Client: How does an antibody grip a surface where greasy side chains sit among charges and exposed backbone? That is the problem at this site on the WIF domain of the Drosophila melanogaster tyrosine-protein kinase Dnt.

The target is: VFLNPVEVMRLLGVSAEVYYVREGHINNYALNFIVPVPANVKDISFTWQSLAGRGLPYSINVVSSDQEVLPRPAINVSHSGEIPTTIQTWSIALKCSGLKAAEVDVTVSLEVVLNRSLNNVTHLVFRRKKIC

The starting Fv is: VH: QVQLVQSGAEVKKPGSSVKVSCKASGYDFDEYPLHWVRQAPGQGLEWIGVIIRFLDAAAYNQKFKGRATITADKSTSTAYMELSSLRSEDTAVYYCARDDGPYRDFIHGLAVWGQGTLVTVSS VL: QIQLTQSPSSLSASVGDRVTITCSASSSSSFLYWYQQKPGKAPKAWIYKTSNRSSGVPSRFSGSGSGTDYTLTISSLQPEDFATYYCQQNYGIHYTFGGGTKVEIK

The predicted pose of the binder on its target:
Amino acid sequence: VFLNPVEVMRLLGVSAEVYYVREGHINNYALNFIVPVPANVKDISFTWQSLAGRGLPYSINVVSSDQEVLPRPAINVSHSGEIPTTIQTWSIALKCSGLKAAEVDVTVSLEVVLNRSLNNVTHLVFRRKKIC
Amino acid sequence: QVQLVQSGAEVKKPGSSVKVSCKASGYDFDEYPLHWVRQAPGQGLEWIGVIIRFLDAAAYNQKFKGRATITADKSTSTAYMELSSLRSEDTAVYYCARDDGPYRDFIHGLAVWGQGTLVTVSS
Amino acid sequence: QIQLTQSPSSLSASVGDRVTITCSASSSSSFLYWYQQKPGKAPKAWIYKTSNRSSGVPSRFSGSGSGTDYTLTISSLQPEDFATYYCQQNYGIHYTFGGGTKVEIK
């Protein structure tokens, strides 16, 4: 799972890729960084690909800390399914209600099943601070 | 105790380059972004850019893009800011500064500053 | 990107005066910060996220504002408050400082 250069430029203003997981290695420093989402940015995106030679089962949950300011974020992929073996980018719409200005925490939880018989599940949490 | 200790004052000729160092201690150097800010004599603060070690990335004020290069050496916990094609208006005190916002909560602004490095550009 | 305009650029005031400094942003943001700087010293973080005082900042300092217009208020000016104050805002990880407001003894 990573942020492609277009997304990194939109959110952070740098030309880079930000890898949260690469070749089985989890970048905890990147995961722990709360990414600010500027007021004029209406969505956030993520890019993933299974390198296991097969799809990997996943589940996604997205939570807004203030439903009045940032109503239910809308994801454009299924909340459960399989991470494809080809590269895919998906997004979450973050549309402010316009009722008041506030900073809203957005938590994206991703679970990936590596081995069902061993209950080997990787849990990743991506944190964003949306400015509304 | 978190500290940022900068290299000493420098005198440079127009057209040359300067590289200012900033040694960090008392925290995990990879965990926090490190910023560079300058102040010309009698003038205000001007943001130059930031390095984000855990993203292997740097960002710059557009005014300095193409002239400023911010790098870091993890083994020595030292950041560097290099400014090329120096002019007299680049005479300033150059600061490194760390954001004091914990990664799980709030960005508290630039709370930890180096002592500053005077760079004088004169013909 | 973001332009920050501080007003006034300087002011003279007496101990005990109420002082108000303004900062106007070219676009809306909720990340506004204030710094205090004394001559020959590095700036000190003073107010974070518009209205929160940094550790050790006296209660006579208050920040307020929203949208594009922000203020720093000193309710009763003290001798140690004579300094230059800067506003700062970020867009993503890009930072911008205001031009500063010098507060001098009358």

Consultant: Every structure and binding effect I describe is computed, with no measurement behind it. H: and L: mark the antibody's heavy and light chains, and unprefixed residues are the target's. Numbering runs sequentially along each chain.

Client: In CDR-H3, H:F106 only grazes K129. Is binding preserved, improved, or reduced following H:F106→Y?

Consultant: Preserved, in the prediction. The tyrosine cannot be placed reliably, so the role of its hydroxyl is unclear. The starting design remains our baseline, the best so far, on which each mutant is built.

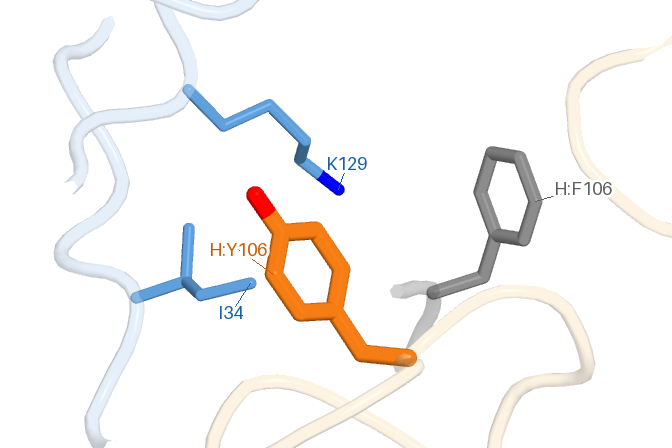
H:F106→Y beside I34 and K129, with the old side chain gray, the new one orange and target residues blue. Here and below, any dashes link polar atoms that lie close in one sampled model; the text counts only contacts that most of the models share.

Client: L:S30 in CDR-L1 just brushes I131. Tighter or looser binding after L:S30→Y?

Consultant: Tighter, as modelled. The tyrosine rests against P38, probably because its ring reaches a nonpolar surface that serine is too short to cover. This mutant becomes the baseline.

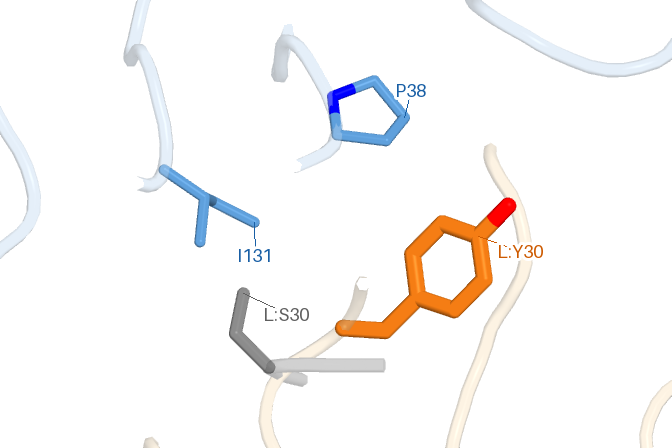
L:S30→Y with P38 and I131, the old binder overlaid on the new pose.

Client: L:G92 in CDR-L3 lightly touches L11 and L12. How would L:G92→K change the interaction?

Consultant: It likely wouldn't change the predicted strength. Lysine lies against L11, L12 and P38 and hydrogen-bonds to the R10 backbone. But the pose shifts, breaking the salt bridge from L:K49 to E103 and the backbone bond from L:S29 to A39. Gains and losses seem to cancel, and the baseline stays.

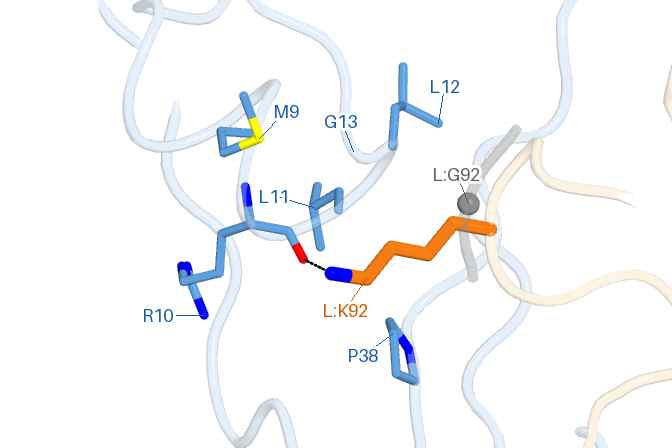
L:G92→K with the stretch from M9 to G13, and P38.

Client: H:R104 in CDR-H3 hardly reaches I34. Is binding preserved, improved, or reduced following H:R104→M?

Consultant: Predicted binding is preserved. Methionine meets F33, a reasonable hydrophobic pairing, but L:Y91 loses its hydrogen bond to the R10 backbone, which may offset that. Arginine stays.

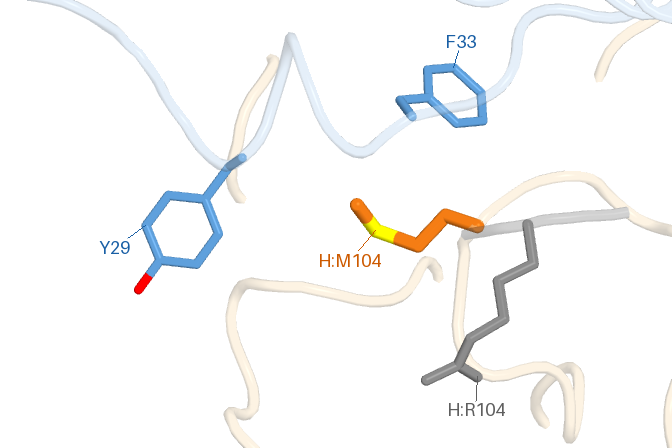
H:R104→M with Y29 and F33, the old binder overlaid on the new pose.

Client: L:S29 in CDR-L1 sits against A39, and their backbones share a hydrogen bond. Tighter or looser after L:S29→V?

Consultant: Neither, really, by prediction. Valine makes no lasting contact, and L:Y30 moves from P38 to A39. New packing of H:P33 against F33 and H:F106 against P36 may compensate. The substitution is not kept.

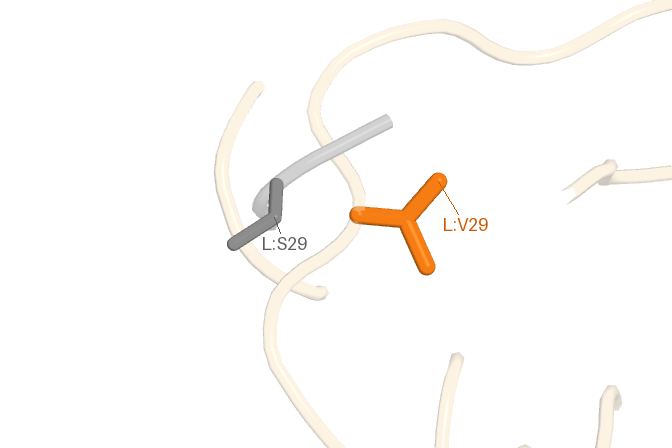
L:S29→V, the old binder overlaid on the new pose, with no target residue near enough to draw.

Client: H:Y103 in CDR-H3 skims N32 and I34, while in CDR-L1, L:Y30 covers P38 and L:F31 meets E103 and I131. How would H:Y103→E/L:Y30→L/L:F31→Y change the interaction?

Consultant: It would weaken it greatly, the prediction says. None of the new side chains has a dependable position. Removing two aromatic rings may cost packing, but no single substitution can be blamed. The baseline holds.

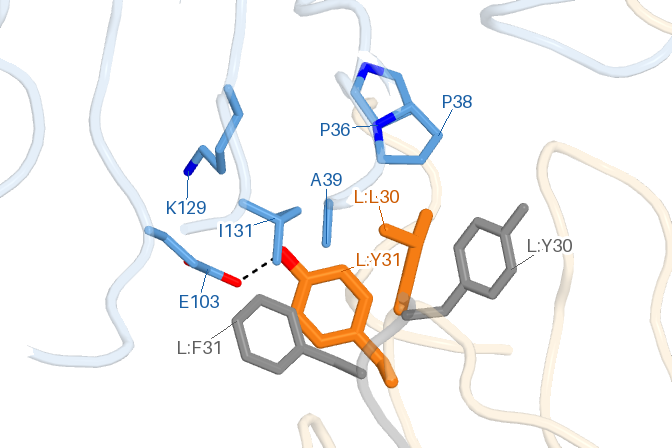
L:Y30→L/L:F31→Y with P36, P38, A39, E103, K129 and I131.

Client: L:I93 in CDR-L3 leans on V14 and makes a backbone-to-backbone hydrogen bond with L12. Is binding preserved, improved, or reduced following L:I93→K?

Consultant: Reduced, as computed. The lysine's placement is uncertain, but a charged group plausibly suits the nonpolar V14 poorly. The mutant is set aside.

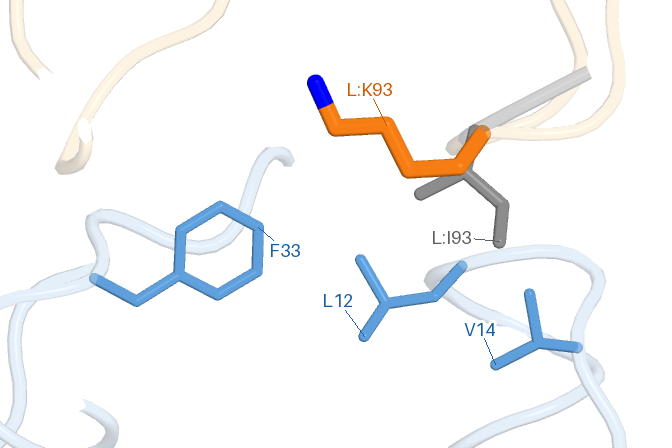
L:I93→K with L12, V14 and F33.

Client: In the same loop, L:Y91 hydrogen-bonds to the backbones of M9 and R10 and lies over G13. Tighter or looser after L:Y91→E?

Consultant: Looser is the prediction, with no trustworthy pose for the glutamate. Backbone carbonyls near a helix end favor hydrogen-bond donors, so a carboxylate may be unwelcome here. Tyrosine stays.

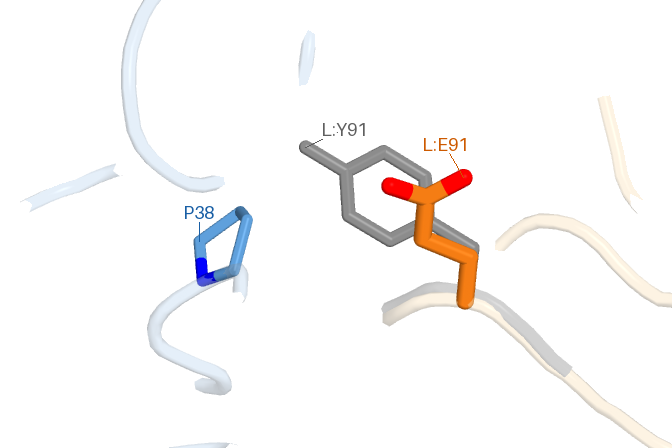
L:Y91→E with P38, the old binder overlaid on the new pose.

Client: H:I107 in CDR-H3 rests on P36. How would H:I107→V change the interaction?

Consultant: It would probably weaken it, though that prediction carries doubt. The shorter valine leaves P36 and only grazes I34. Gains elsewhere, including a backbone bond from H:Y103 to I34, leave the contacts without a clear explanation. The baseline is unchanged.

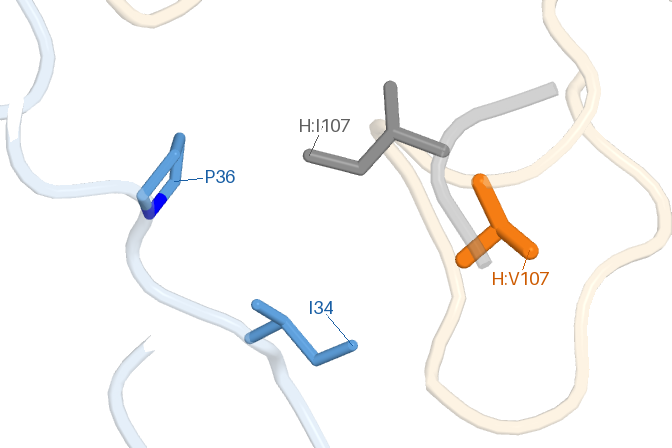
H:I107→V with I34 and P36.

Client: H:E31 in CDR-H1 lies against Y29. Is binding preserved, improved, or reduced following H:E31→W?

Consultant: Reduced, in the model. Tryptophan touches both Y29 and N32, and contacts appear elsewhere, yet H:D28 stops packing against Y29. The bulky ring may disturb the acidic cluster around that tyrosine, so added contact need not help. Glutamate stays.

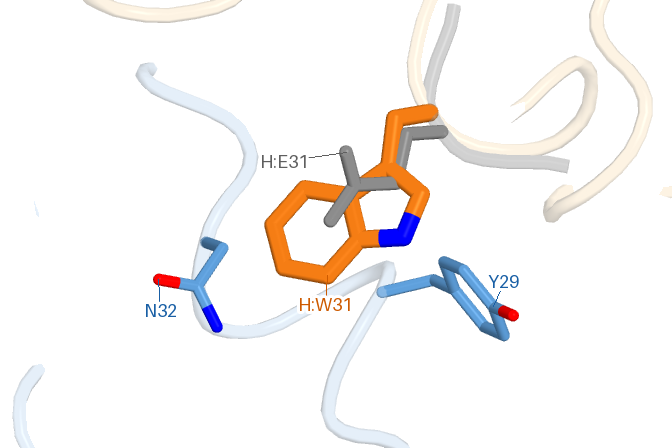
H:E31→W with Y29 and N32.

Client: Nearby, H:D28 both touches Y29 and hydrogen-bonds to it. Tighter or looser after H:D28→T?

Consultant: Looser, by prediction. Threonine scarcely reaches Y29, H:D30 loses it too, and the light chain gives up contacts with A39 and I131. The aspartate's hydrogen bond probably helps anchor this pose, and H:D28 is retained.

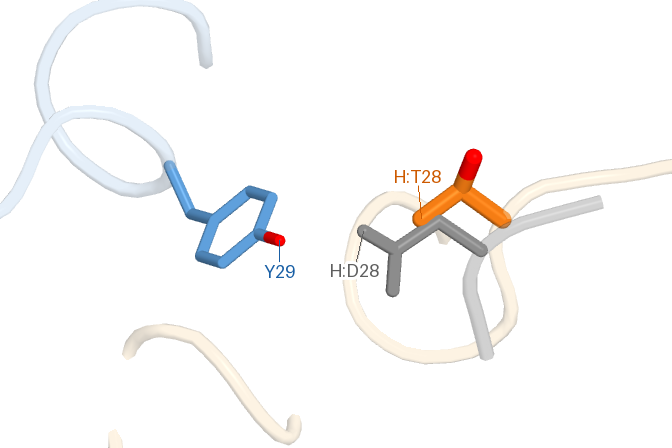
H:D28→T with Y29.

Client: H:D28 and H:D30 both contact Y29, and L:F31 lies on E103 and I131. How would H:D28→T/H:D30→T/L:F31→Y change the interaction?

Consultant: It likely wouldn't change predicted binding. The threonines largely release Y29, but the pose shifts, H:R53 hydrogen-bonds to Y29 instead, and L:Y31 bonds to E103. These new bonds may offset the cost of H:D28→T, though the contributions cannot be separated. The baseline stays.

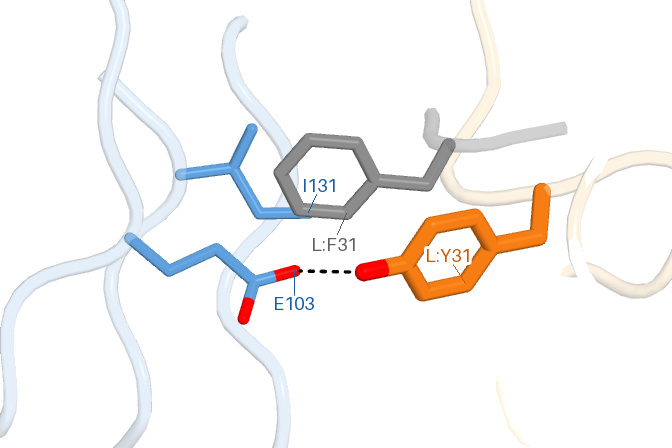
L:F31→Y with E103 and I131.

Client: Back to L:Y91, with its bonds to the M9 and R10 backbones and its contact with G13. Is binding preserved, improved, or reduced following L:Y91→R?

Consultant: Preserved, as modelled. Arginine only brushes M9 and L12, and L:H94 loses G13, but H:R104 gains a backbone bond with F33. That may compensate, and a positive charge may suit this helix end better than glutamate does. Tyrosine is still kept.

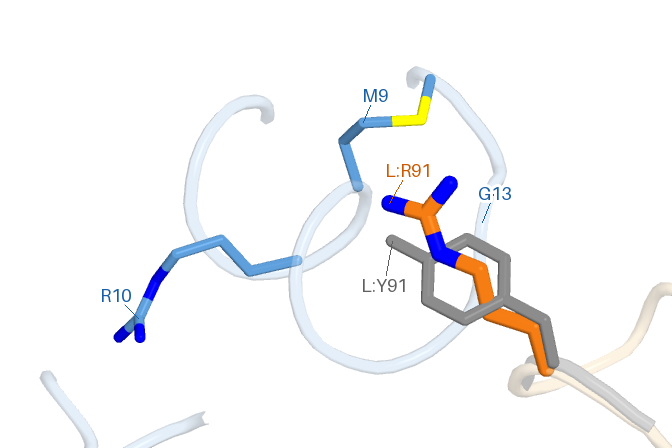
L:Y91→R with M9, R10 and G13.

Client: L:I93 holds the L12 backbone and touches V14. Tighter or looser after L:I93→L?

Consultant: Tighter, the prediction says. Leucine keeps both contacts, and L:Y91 now also packs against R10. Unlike lysine, leucine stays nonpolar, and its different branching may let the loop settle more snugly. This is the new baseline.

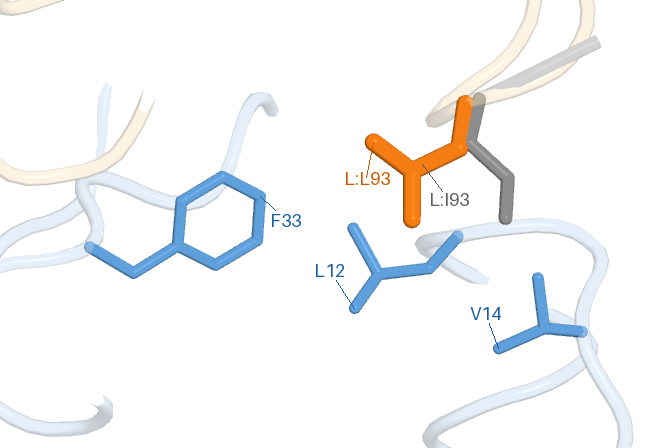
L:I93→L with L12, V14 and F33.

Client: H:D28 still packs against Y29 and hydrogen-bonds to it. How would H:D28→M change the interaction?

Consultant: It would be expected to weaken it. Methionine makes only glancing contact with Y29, H:D30 slips off it, and L:S29 loses packing with A39 and N40. As with threonine alone, the likely cost is a hydrogen bond to Y29 that nothing replaces. Aspartate stays.

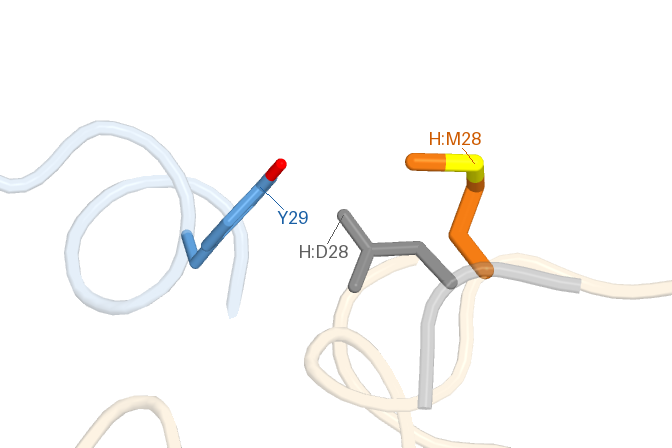
H:D28→M with Y29.

Client: H:I52 in CDR-H2 grazes V14. In CDR-H3, H:G101 has no consistent partner and H:P102 sits on F33. Is binding preserved, improved, or reduced following H:I52→F/H:G101→L/H:P102→I?

Consultant: Computed binding is preserved. H:F52 and H:L101 take over F33, while H:I102 just reaches N32. Meanwhile H:D28 and H:F54 lose packing with Y29, so hydrophobic contact seems mostly redistributed. None of these is kept.

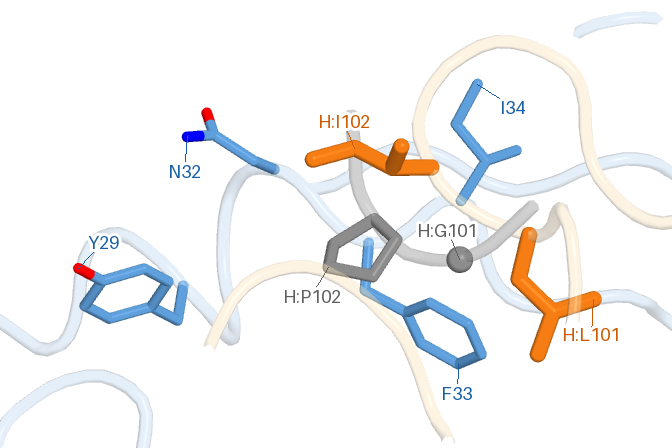
H:G101→L/H:P102→I with Y29, N32, F33 and I34.

Client: L:S29 lies along P38, A39 and N40, bonded to the A39 backbone. L:F31 meets E103, K129 and I131, and L:Y91 engages M9, R10 and G13. Tighter or looser after L:S29→Y/L:F31→W/L:Y91→T?

Consultant: Looser, as predicted. L:W31 hydrogen-bonds to E103 and touches P36 and I131, but L:Y29 keeps only N40, L:T91 skims L12 and G13, and L:H94 lets go of G13. Lost bonds to the target backbone may outweigh the gains, though no one substitution is isolated. The baseline holds.

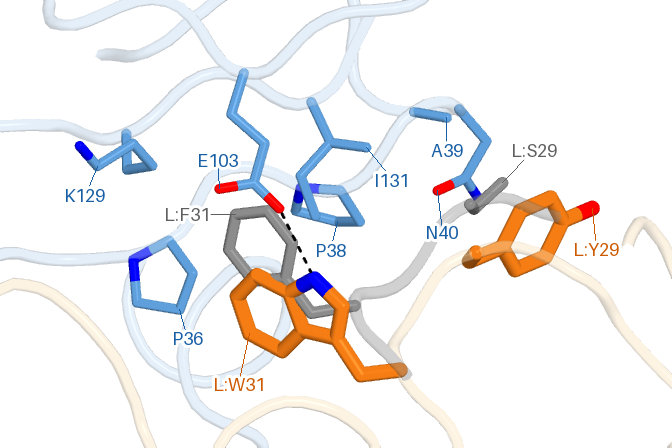
L:S29→Y/L:F31→W with P36, P38, A39, N40, E103, K129 and I131.

Client: In this baseline H:F106 brushes I34, H:I107 has no stable contact, and L:H94 in CDR-L3 rests on G13 and hydrogen-bonds to its backbone. How would H:F106→Y/H:I107→L/L:H94→R change the interaction?

Consultant: It would strengthen it, by prediction. L:R94 keeps both interactions with G13, H:Y106 has no regular partner, and H:L107 only grazes K129. These contacts don't explain the gain. H:F106→Y alone looks neutral in the starting design, but the credit here belongs to the set, which is carried forward.

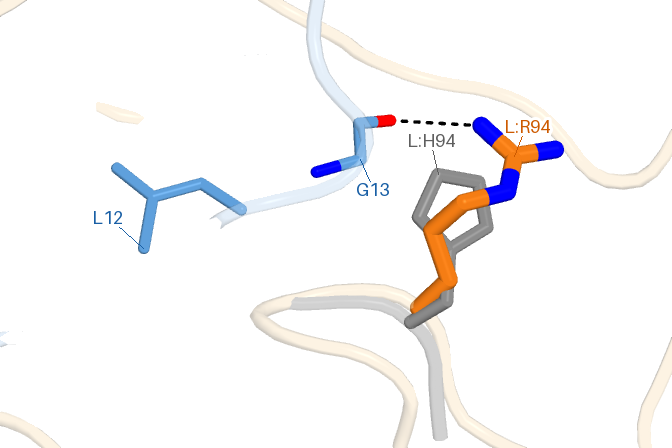
L:H94→R with L12 and G13.

Client: Which design comes out best overall?

Consultant: The one carrying H:F106→Y/H:I107→L/L:S30→Y/L:I93→L/L:H94→R. It is predicted to bind far better than the start, and its interface is modelled with confidence.

Its sequence is: VH: QVQLVQSGAEVKKPGSSVKVSCKASGYDFDEYPLHWVRQAPGQGLEWIGVIIRFLDAAAYNQKFKGRATITADKSTSTAYMELSSLRSEDTAVYYCARDDGPYRDYLHGLAVWGQGTLVTVSS VL: QIQLTQSPSSLSASVGDRVTITCSASSSSYFLYWYQQKPGKAPKAWIYKTSNRSSGVPSRFSGSGSGTDYTLTISSLQPEDFATYYCQQNYGLRYTFGGGTKVEIK

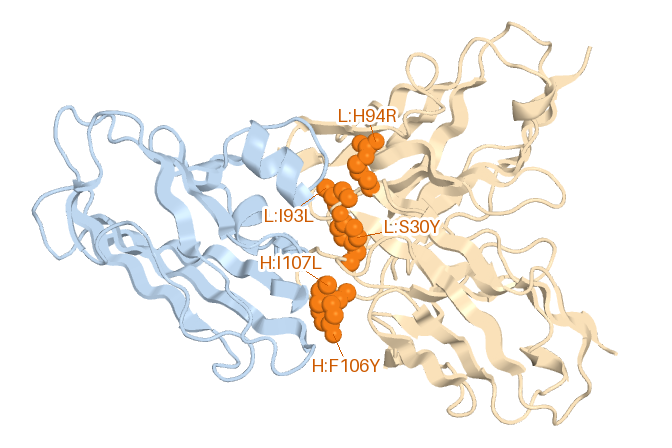
The whole final complex, with the target pale blue, the binder pale orange and side chains that differ from the start as orange spheres.

Client: So what does this target want from a binder?

Consultant: The predictions favor a light chain that hydrogen-bonds to exposed backbone: L:Y91 to M9 and R10, L:L93 to L12, L:R94 to G13, and L:S29 to A39 and N40. Around those bonds they favor nonpolar packing, especially L:Y30 on P38 and L:L93 on V14, each supported by a single substitution. L:F31 covers E103 and I131, and L:K49 pairs with the charge of E103.

On the heavy chain, they favor H:D28, H:D30 and H:E31 around Y29, with H:D28 supplying the hydrogen bond. Hydrophobic residues complete the interface: H:F54 and H:P102 on F33, H:L55 on V18, and H:A59 on V14.

They disfavor glutamate at L:91, lysine at L:93, tryptophan at H:31, and giving up the bond to Y29 without a replacement. Changing H:Y103, L:Y30 and L:F31 together carries the largest predicted cost, and new contacts often bring no predicted benefit when they displace existing ones.